Biochemist: The target is bacterial ribosome-binding factor A, with this sequence: MNQRNHRLSELIYREIGSIILTEMRDPRFKDLTITGVKLNDDLSYAKVYFTIPDHTKIKETAKALNHAQGFFRSKIGERIDIKYIPQIKFYFDESQQNADKIEQIFREIHSEKLNS

The starting design is a 64-residue minibinder: SEELLRAFREVFERNGEDPEEARRIFVNLLMADEEDLEDIAEVFSKPEVREVIREAFRRLQAMR

This is the structural model for those sequences.
């Protein structure tokens, strides 16, 4: 991992957090915390990790965030002076959870699949 | 399953990916539908990593 990738991921992390806090009106994002950003090897994607307190909202929140990729890329282009803005994909970050909560997430996901 | 996650993590590690990220991606595959799968897989450049993501998804779907 080189220093340029690390610096760009830090800039994207700060800007996405700021955009969510100051420019998003979607109530699904009000309790959202961005926990990290990792760039892929060729810098074509930024993997953005998030968490929320209400675990029943994880899937819906991830879907809404990913549908808003264009909005985030547009705002990053206004704020960061880079020639090529990576595509952005949002992922739930389970590392903020203890083992009991992770097991509950698994049960909720499996229950939803059984009902579908 | 723990066995599937262990195998998944091993593929990430031998391709130079972060094992912590492997677990994060695995949890996201549990929540994914087919629409989400390629969005998850395409962000990784290594072919073996992309393939294990798709394989894990298929196995997780079969578990119901």
């Amino acid at each position: 991992m080189n220093q340029r990738n690390h610096r760009l991921s830090e800039l994207i992390y700060r800007e996405i957090g700021s955009i969510i806090l100051t420019e998003m009106r979607d109530p699904r994002f009000k309790d959202l915390t961005i926990t990290g950003v990792k760039l892929n090897d060729d810098l074509s994607y930024a993997k953005v990790y998030f968490t929320i307190p209400d675990h029943t909202k994880i899937k819906e929140t991830a879907k809404a965030l990913n549908h808003a990729q264009g909005f985030f890329r547009s705002k990053i282009g206004e704020r960061i002076d880079i020639k090529y803005i990576p595509q952005i994909k949002f992922y739930f970050d389970e590392s903020q959870q203890n083992a009991d909560k992770i097991e509950q997430i698994f049960r909720e996901i499996h229950s939803e699949k059984l009902n579908s | 399953s723990e066995e599937l996650l262990r195998a998944f993590r091993e593929v990430f590690e031998r391709n130079g990916e972060d094992p912590e990220e492997a677990r994060r991606i695995f949890v996201n595959l549990l929540m994914a539908d087919e629409e989400d799968l390629e969005d998850i897989a395409e962000v990784f450049s290594k072919p073996e990593v992309r393939e294990v993501i798709r394989e894990a998804f298929r196995r997780l779907q079969a578990m119901r």

How does it sit on the target?

Structural biologist: All the structures and outcomes here are computed predictions, not measurements. The binder's second and third helices lie against target strands bearing Tyr45, Tyr49, Tyr91 and Phe92, along with Lys38, Lys47 and Lys89. The second helix also reaches a hydrophobic patch on the target's helices, formed by Ile58, Phe106 and Ile109.

Biochemist: Binder Leu30 rests against the target's Phe106 and Ile109. What does Leu30Met do?

Structural biologist: The mutant is expected to bind about as well, so the starting design remains the running best. Methionine touches target Ile102 and Phe106, apparently trading one hydrophobic contact for another.

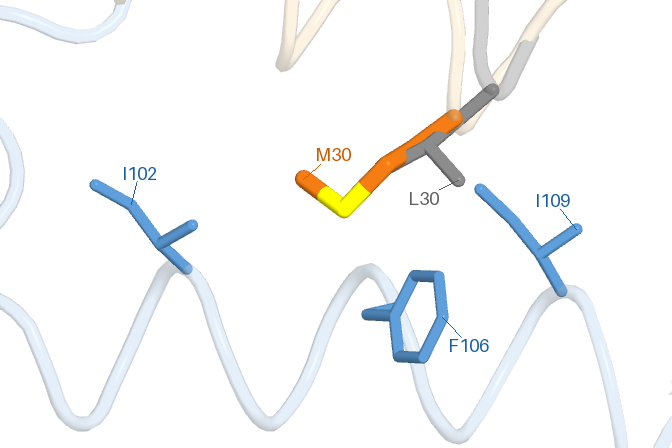
Leu30Met near target Ile102, Phe106 and Ile109, with the old side chain gray, the new one orange and target residues blue. Each close-up shows one of several predicted models, with close polar atoms joined by dashes; the text follows the consensus of the predictions, so the two can differ.

Biochemist: What about Glu21Met with Glu35Ala? Glu21 forms a salt bridge with target Lys47 and a hydrogen bond to Tyr49, while Glu35 grazes target Lys63.

Structural biologist: This is expected to be a much weaker binder, and it cannot be placed reliably. Losing Glu21's polar contacts is a plausible cause, though the replacements aren't separated.

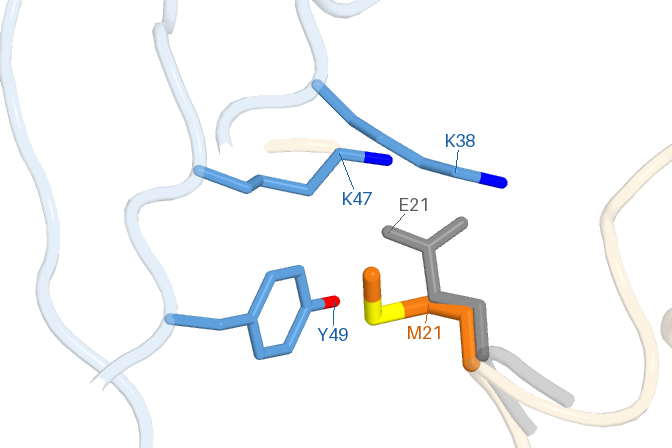
Glu21Met overlaid on the earlier complex, with target Lys38, Lys47 and Tyr49.

Biochemist: And Glu42Trp with Val43Ile? Glu42 hydrogen-bonds to target Tyr45, and Val43 sits among the target's Tyr45, Lys47, Lys89 and Tyr91.

Structural biologist: A far weaker binder is expected. No dependable arrangement emerges, so crowding by the larger side chains is only a guess.

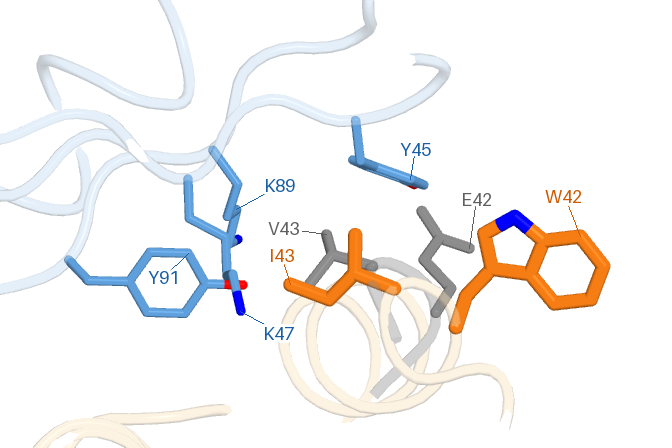
Val43Ile and Glu42Trp with target Tyr45, Lys47, Lys89 and Tyr91.

Biochemist: Binder Asp18 pairs with target Lys38, and Phe44 leans on target Lys47. How does Asp18Asn with Phe44Leu fare?

Structural biologist: It is expected to bind much more weakly, and its position is uncertain. Lysines suit both acids and aromatic rings, so either loss could matter.

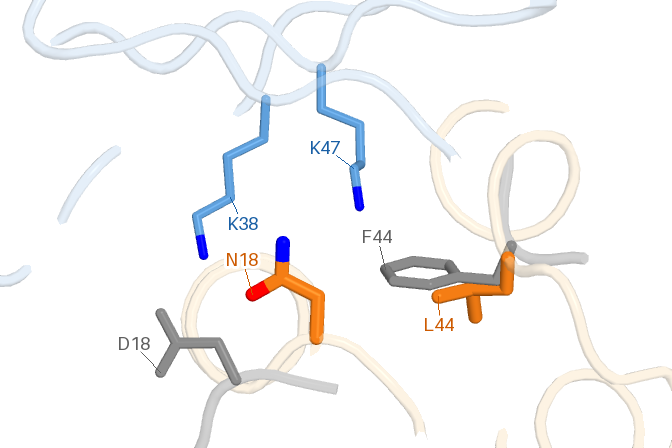
Asp18Asn and Phe44Leu overlaid on the earlier complex, with target Lys38 and Lys47.

Biochemist: Take Val43Ser alone. Besides touching those tyrosines and lysines, the valine makes a backbone hydrogen bond with target Asn40.

Structural biologist: That mutant is expected to be a stronger binder and becomes the running best. Ser43 still touches target Tyr45 and Lys47, with its backbone bond now to Lys47, and binder Asp39 gains a backbone bond to Tyr45. A smaller residue may let the helix settle against the strands, although some contacts elsewhere are lost.

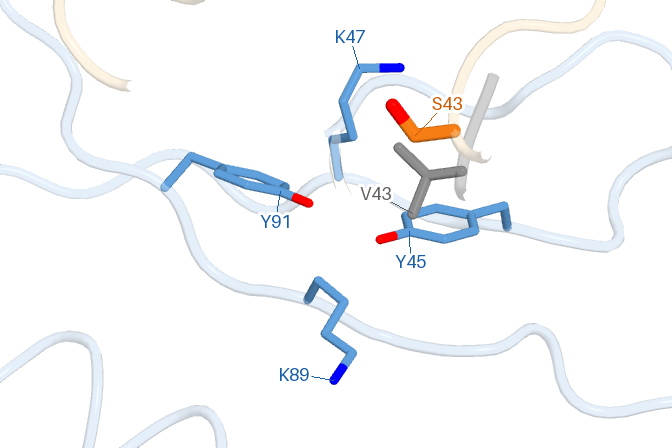
Val43Ser with target Tyr45, Lys47, Lys89 and Tyr91.

Biochemist: In a binder loop, Ala32 has no lasting contact and Asp33 brushes target Lys63. What of Ala32Glu with Asp33Gln?

Structural biologist: The prediction is a much weaker binder. Glu32 only skims target Tyr91, and Gln33 holds nothing consistently. These contacts don't explain the drop.

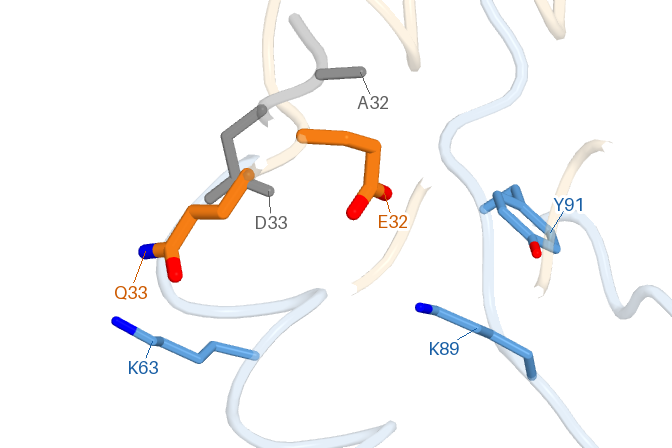
Asp33Gln and Ala32Glu with target Lys63, Lys89 and Tyr91.

Biochemist: How about Ile40Thr with Phe44Trp? The old residues lie against target Tyr91 and Lys47, respectively.

Structural biologist: Together they are expected to make a stronger binder, and both join Ser43 in the running best. Thr40 keeps the Tyr91 contact and adds a hydrogen bond to it, while Trp44 stays on Lys47. The new hydroxyl, the broader ring or both could be responsible.

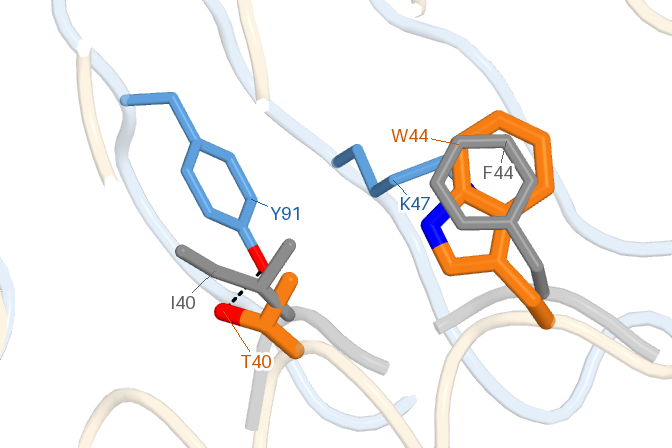
Ile40Thr and Phe44Trp with target Lys47 and Tyr91.

Biochemist: Suppose Leu30Met comes with Ser45Thr. Leu30 now touches target Phe106, and binder Ser45 hydrogen-bonds to target Asp41.

Structural biologist: A stronger binder is expected, so both are carried forward. Each keeps its contact, and binder Ser43 gains a backbone bond to target Asn40. Met30 made little difference earlier, which hints at Thr45, but the surrounding design has changed, so neither can take the credit.

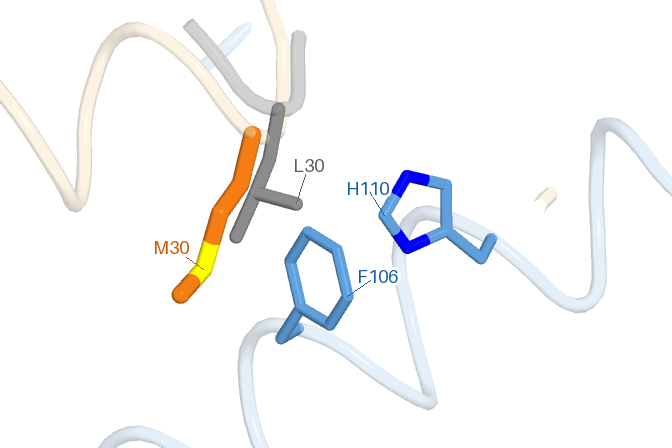
Leu30Met with target Phe106 and His110.

Biochemist: What follows from Ile25Phe with Ser43Leu? Ile25 touches target Tyr91, and Ser43 has backbone bonds to target Asn40 and Lys47.

Structural biologist: Predicted binding is far weaker. Phe25 stays on Tyr91, and Leu43 touches target Tyr45, Lys89 and Tyr91, but both backbone bonds disappear, as does binder Thr40's hydrogen bond. That fits a need for a small residue at 43, though Phe25 may contribute.

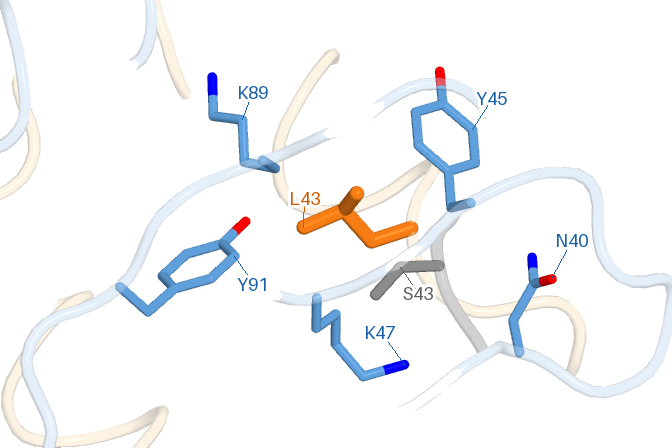
Ser43Leu with target Asn40, Tyr45, Lys47, Lys89 and Tyr91.

Biochemist: Two binder residues sit near like charges, Glu17 by target Asp41 and Arg64 by target Lys113. What do Glu17Arg and Arg64Thr do together?

Structural biologist: They are expected to give a much weaker binder, with no trustworthy placement. Relieving repulsion would ordinarily help, so the contacts offer no explanation.

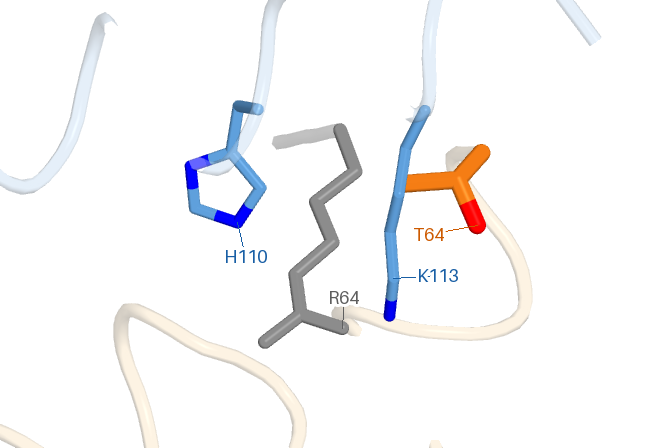
Arg64Thr overlaid on the earlier complex, with target His110 and Lys113.

Biochemist: And Glu21His with Asp36Glu? Glu21 touches target Lys38 and hydrogen-bonds to Tyr49, while Asp36 now forms a salt bridge with target Lys89.

Structural biologist: This mutant is expected to be a far weaker binder, and its docking is unresolved. Histidine removes a negative charge near lysines, while glutamate keeps the charge at 36 but may overreach.

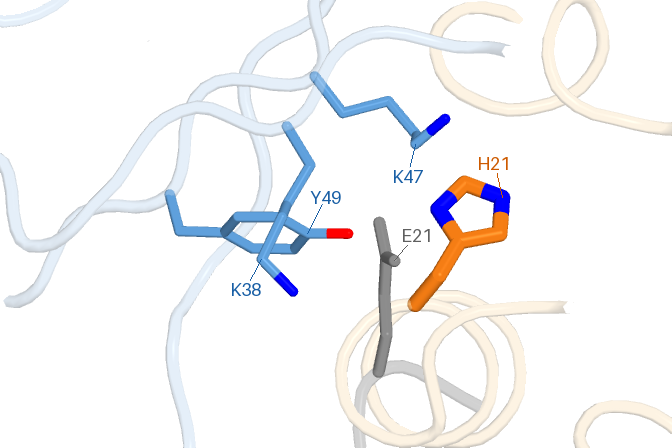
Glu21His overlaid on the earlier complex, with target Lys38, Lys47 and Tyr49.

Biochemist: Consider Asp36Ser with Glu42Leu. Asp36 has that Lys89 bridge, and Glu42 only grazes target Asn40 and Tyr45.

Structural biologist: Much weaker binding is expected. Neither new residue keeps hold of the target, and the binder shifts, bringing its Leu5 against target Ala99. Losing the bridge may remove an anchor.

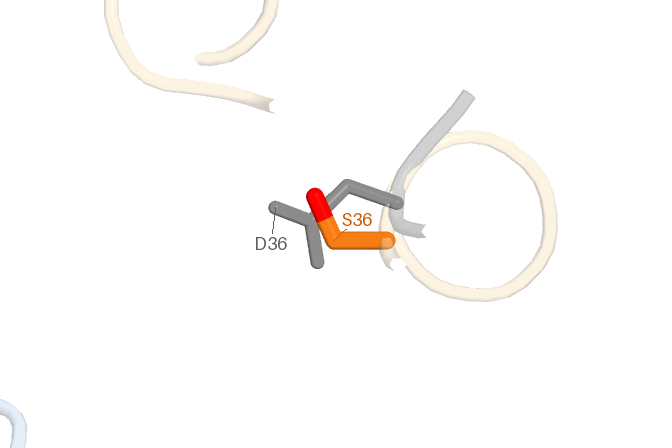
Asp36Ser with the old binder overlaid on the new placement, and no target residue near enough to draw.

Biochemist: Binder Glu35 makes only glancing contact with target Lys89. What does Glu35Val change?

Structural biologist: It is expected to be neither a stronger nor a weaker binder, so the running best stands. Valine's contact is just as faint, suggesting this position contributes little.

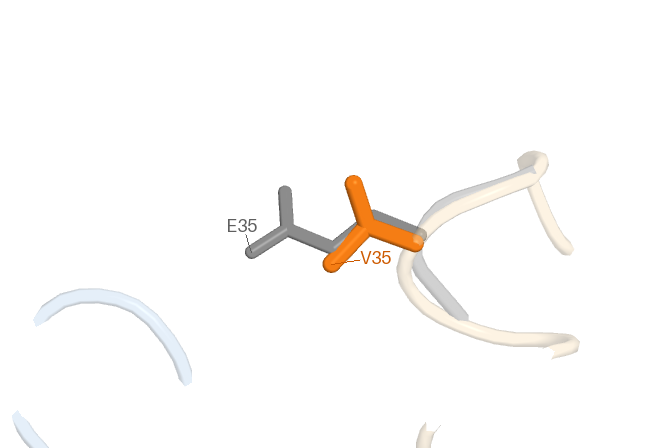
Glu35Val, with no target residue within drawing range.

Biochemist: What about Met31Gln with Thr40Asp? Met31 nestles against target Ile58, Lys59 and Ile109, and Thr40 hydrogen-bonds to target Tyr91.

Structural biologist: The pair is expected to make a much weaker binder. Gln31 scarcely reaches Lys59. Asp40 keeps the hydrogen bond and pairs with target Lys89, but binder Asp39 loses its own bridge there. Lost hydrophobic packing is a likely factor, though the rearranged charges could also matter.

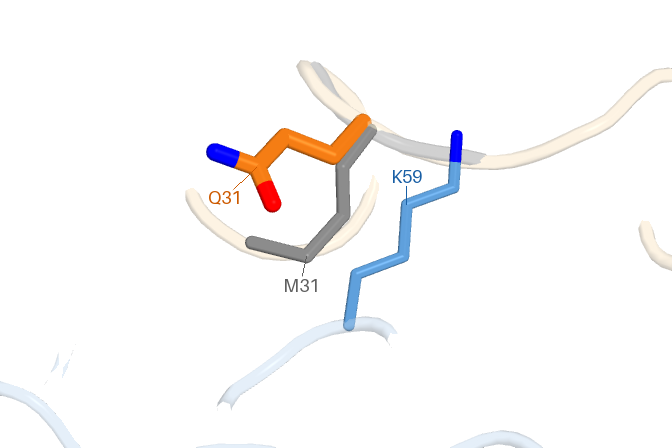
Met31Gln with target Lys59, the old binder overlaid on the new placement.

Biochemist: Binder Arg23 pairs with target Glu94, and Asn28 hydrogen-bonds to the backbone of target Phe92. How does Arg23Tyr with Asn28Gln come out?

Structural biologist: As a far weaker binder in the prediction, without a reliable position. Tyrosine cannot form the salt bridge, and glutamine may be too long for the backbone bond.

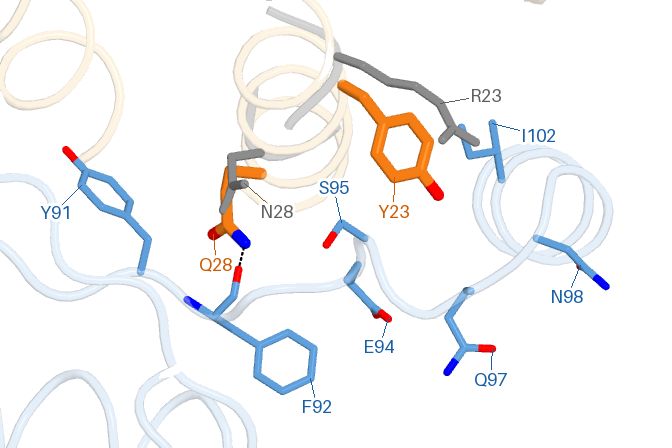
Arg23Tyr and Asn28Gln with target residues including Tyr91, Phe92 and Glu94.

Biochemist: And Glu20Leu with Asp39Gln? Glu20 brushes target Glu94, while Asp39 bridges to target Lys89.

Structural biologist: Expected binding is about the same, and neither replacement is kept. Leu20 has no consistent partner, while Gln39 hydrogen-bonds to Lys89, perhaps standing in for the salt bridge.

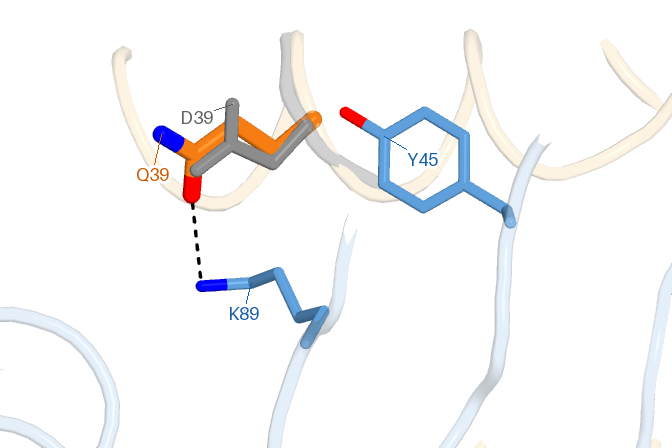
Asp39Gln with target Tyr45 and Lys89.

Biochemist: What if Glu17Arg accompanies Glu42Ile? Glu17 lies near target Asp41, and Glu42 skims target Asn40 and Tyr45.

Structural biologist: A much weaker binder is expected, with no convincing placement. Those sparse contacts don't say why. Every mutant altering either position fares badly, but none alters it alone.

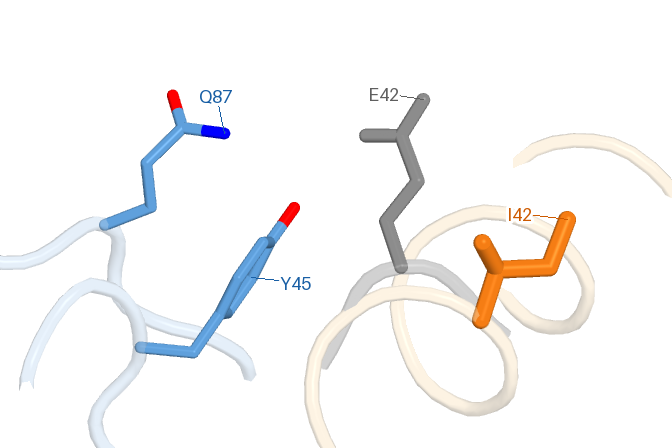
Glu42Ile overlaid on the earlier complex, with target Tyr45 and Gln87.

Biochemist: Take Glu21Tyr with Thr45Asn. The old residues hydrogen-bond to target Tyr49 and Asp41, respectively.

Structural biologist: That is expected to be a far weaker binder, and its contacts can't be assigned with confidence. It fits a preference for glutamate at 21, although a second replacement again clouds the cause.

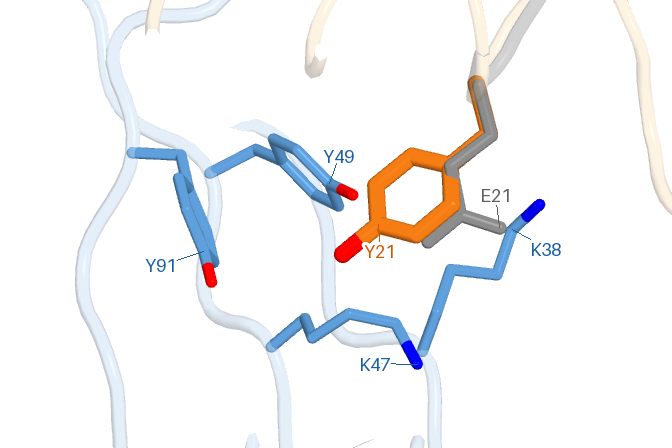
Glu21Tyr overlaid on the earlier complex, with target Lys38, Lys47, Tyr49 and Tyr91.

Biochemist: How about Asp36Asn with Lys46Arg? Asp36 bridges to target Lys89, and Lys46 to target Asp41.

Structural biologist: Binding is expected to be much weaker. Arg46 preserves its bridge, whereas Asn36 hardly reaches Lys89. That points toward the lost charge at 36, without isolating it.

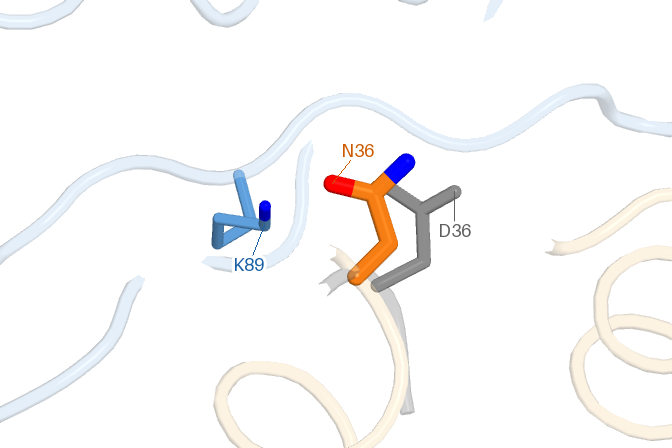
Asp36Asn with target Lys89.

Biochemist: Which design is best overall?

Structural biologist: The one carrying Leu30Met, Ile40Thr, Val43Ser, Phe44Trp and Ser45Thr. It is expected to be a much stronger binder than the start, and its interface is modelled with confidence. Its sequence is: SEELLRAFREVFERNGEDPEEARRIFVNLMMADEEDLEDTAESWTKPEVREVIREAFRRLQAMR

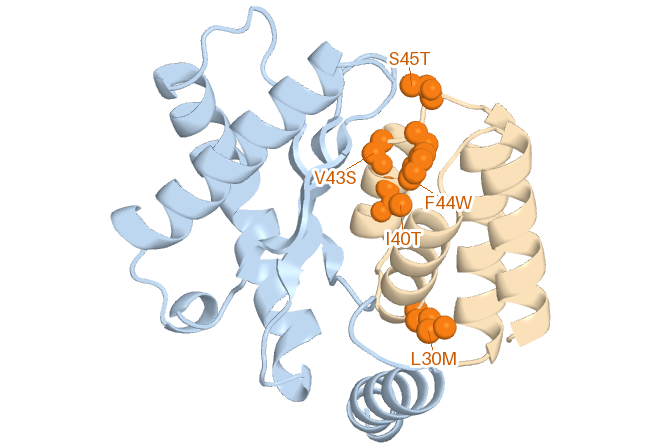
The final complex, with the target pale blue, the binder pale orange and side chains that differ from the start as orange spheres.

Biochemist: So what does this target want from a binder?

Structural biologist: Against the target's strands, the predictions favor a small residue at binder position 43, where serine is the only replacement to help on its own. They also favor threonine at 40 for target Tyr91 together with tryptophan at 44 for target Lys47. Around these, the favored design has acids at 21 and 36 facing target lysines, asparagine at 28 for the target backbone, arginine at 23 for target Glu94, and a hydroxyl at 45 and a positive charge at 46 for target Asp41. Hydrophobic residues at 30 and 31 cover the helical patch, while 20, 35 and 39 appear more tolerant.

The predictions disfavor bulk at 43, a polar residue at 31 and removing the acids at 21 or 36. They also suggest caution at 17, 42 and the loop at 32 and 33, despite sparse contacts there. All of those warnings rest on paired replacements, so they remain inferences.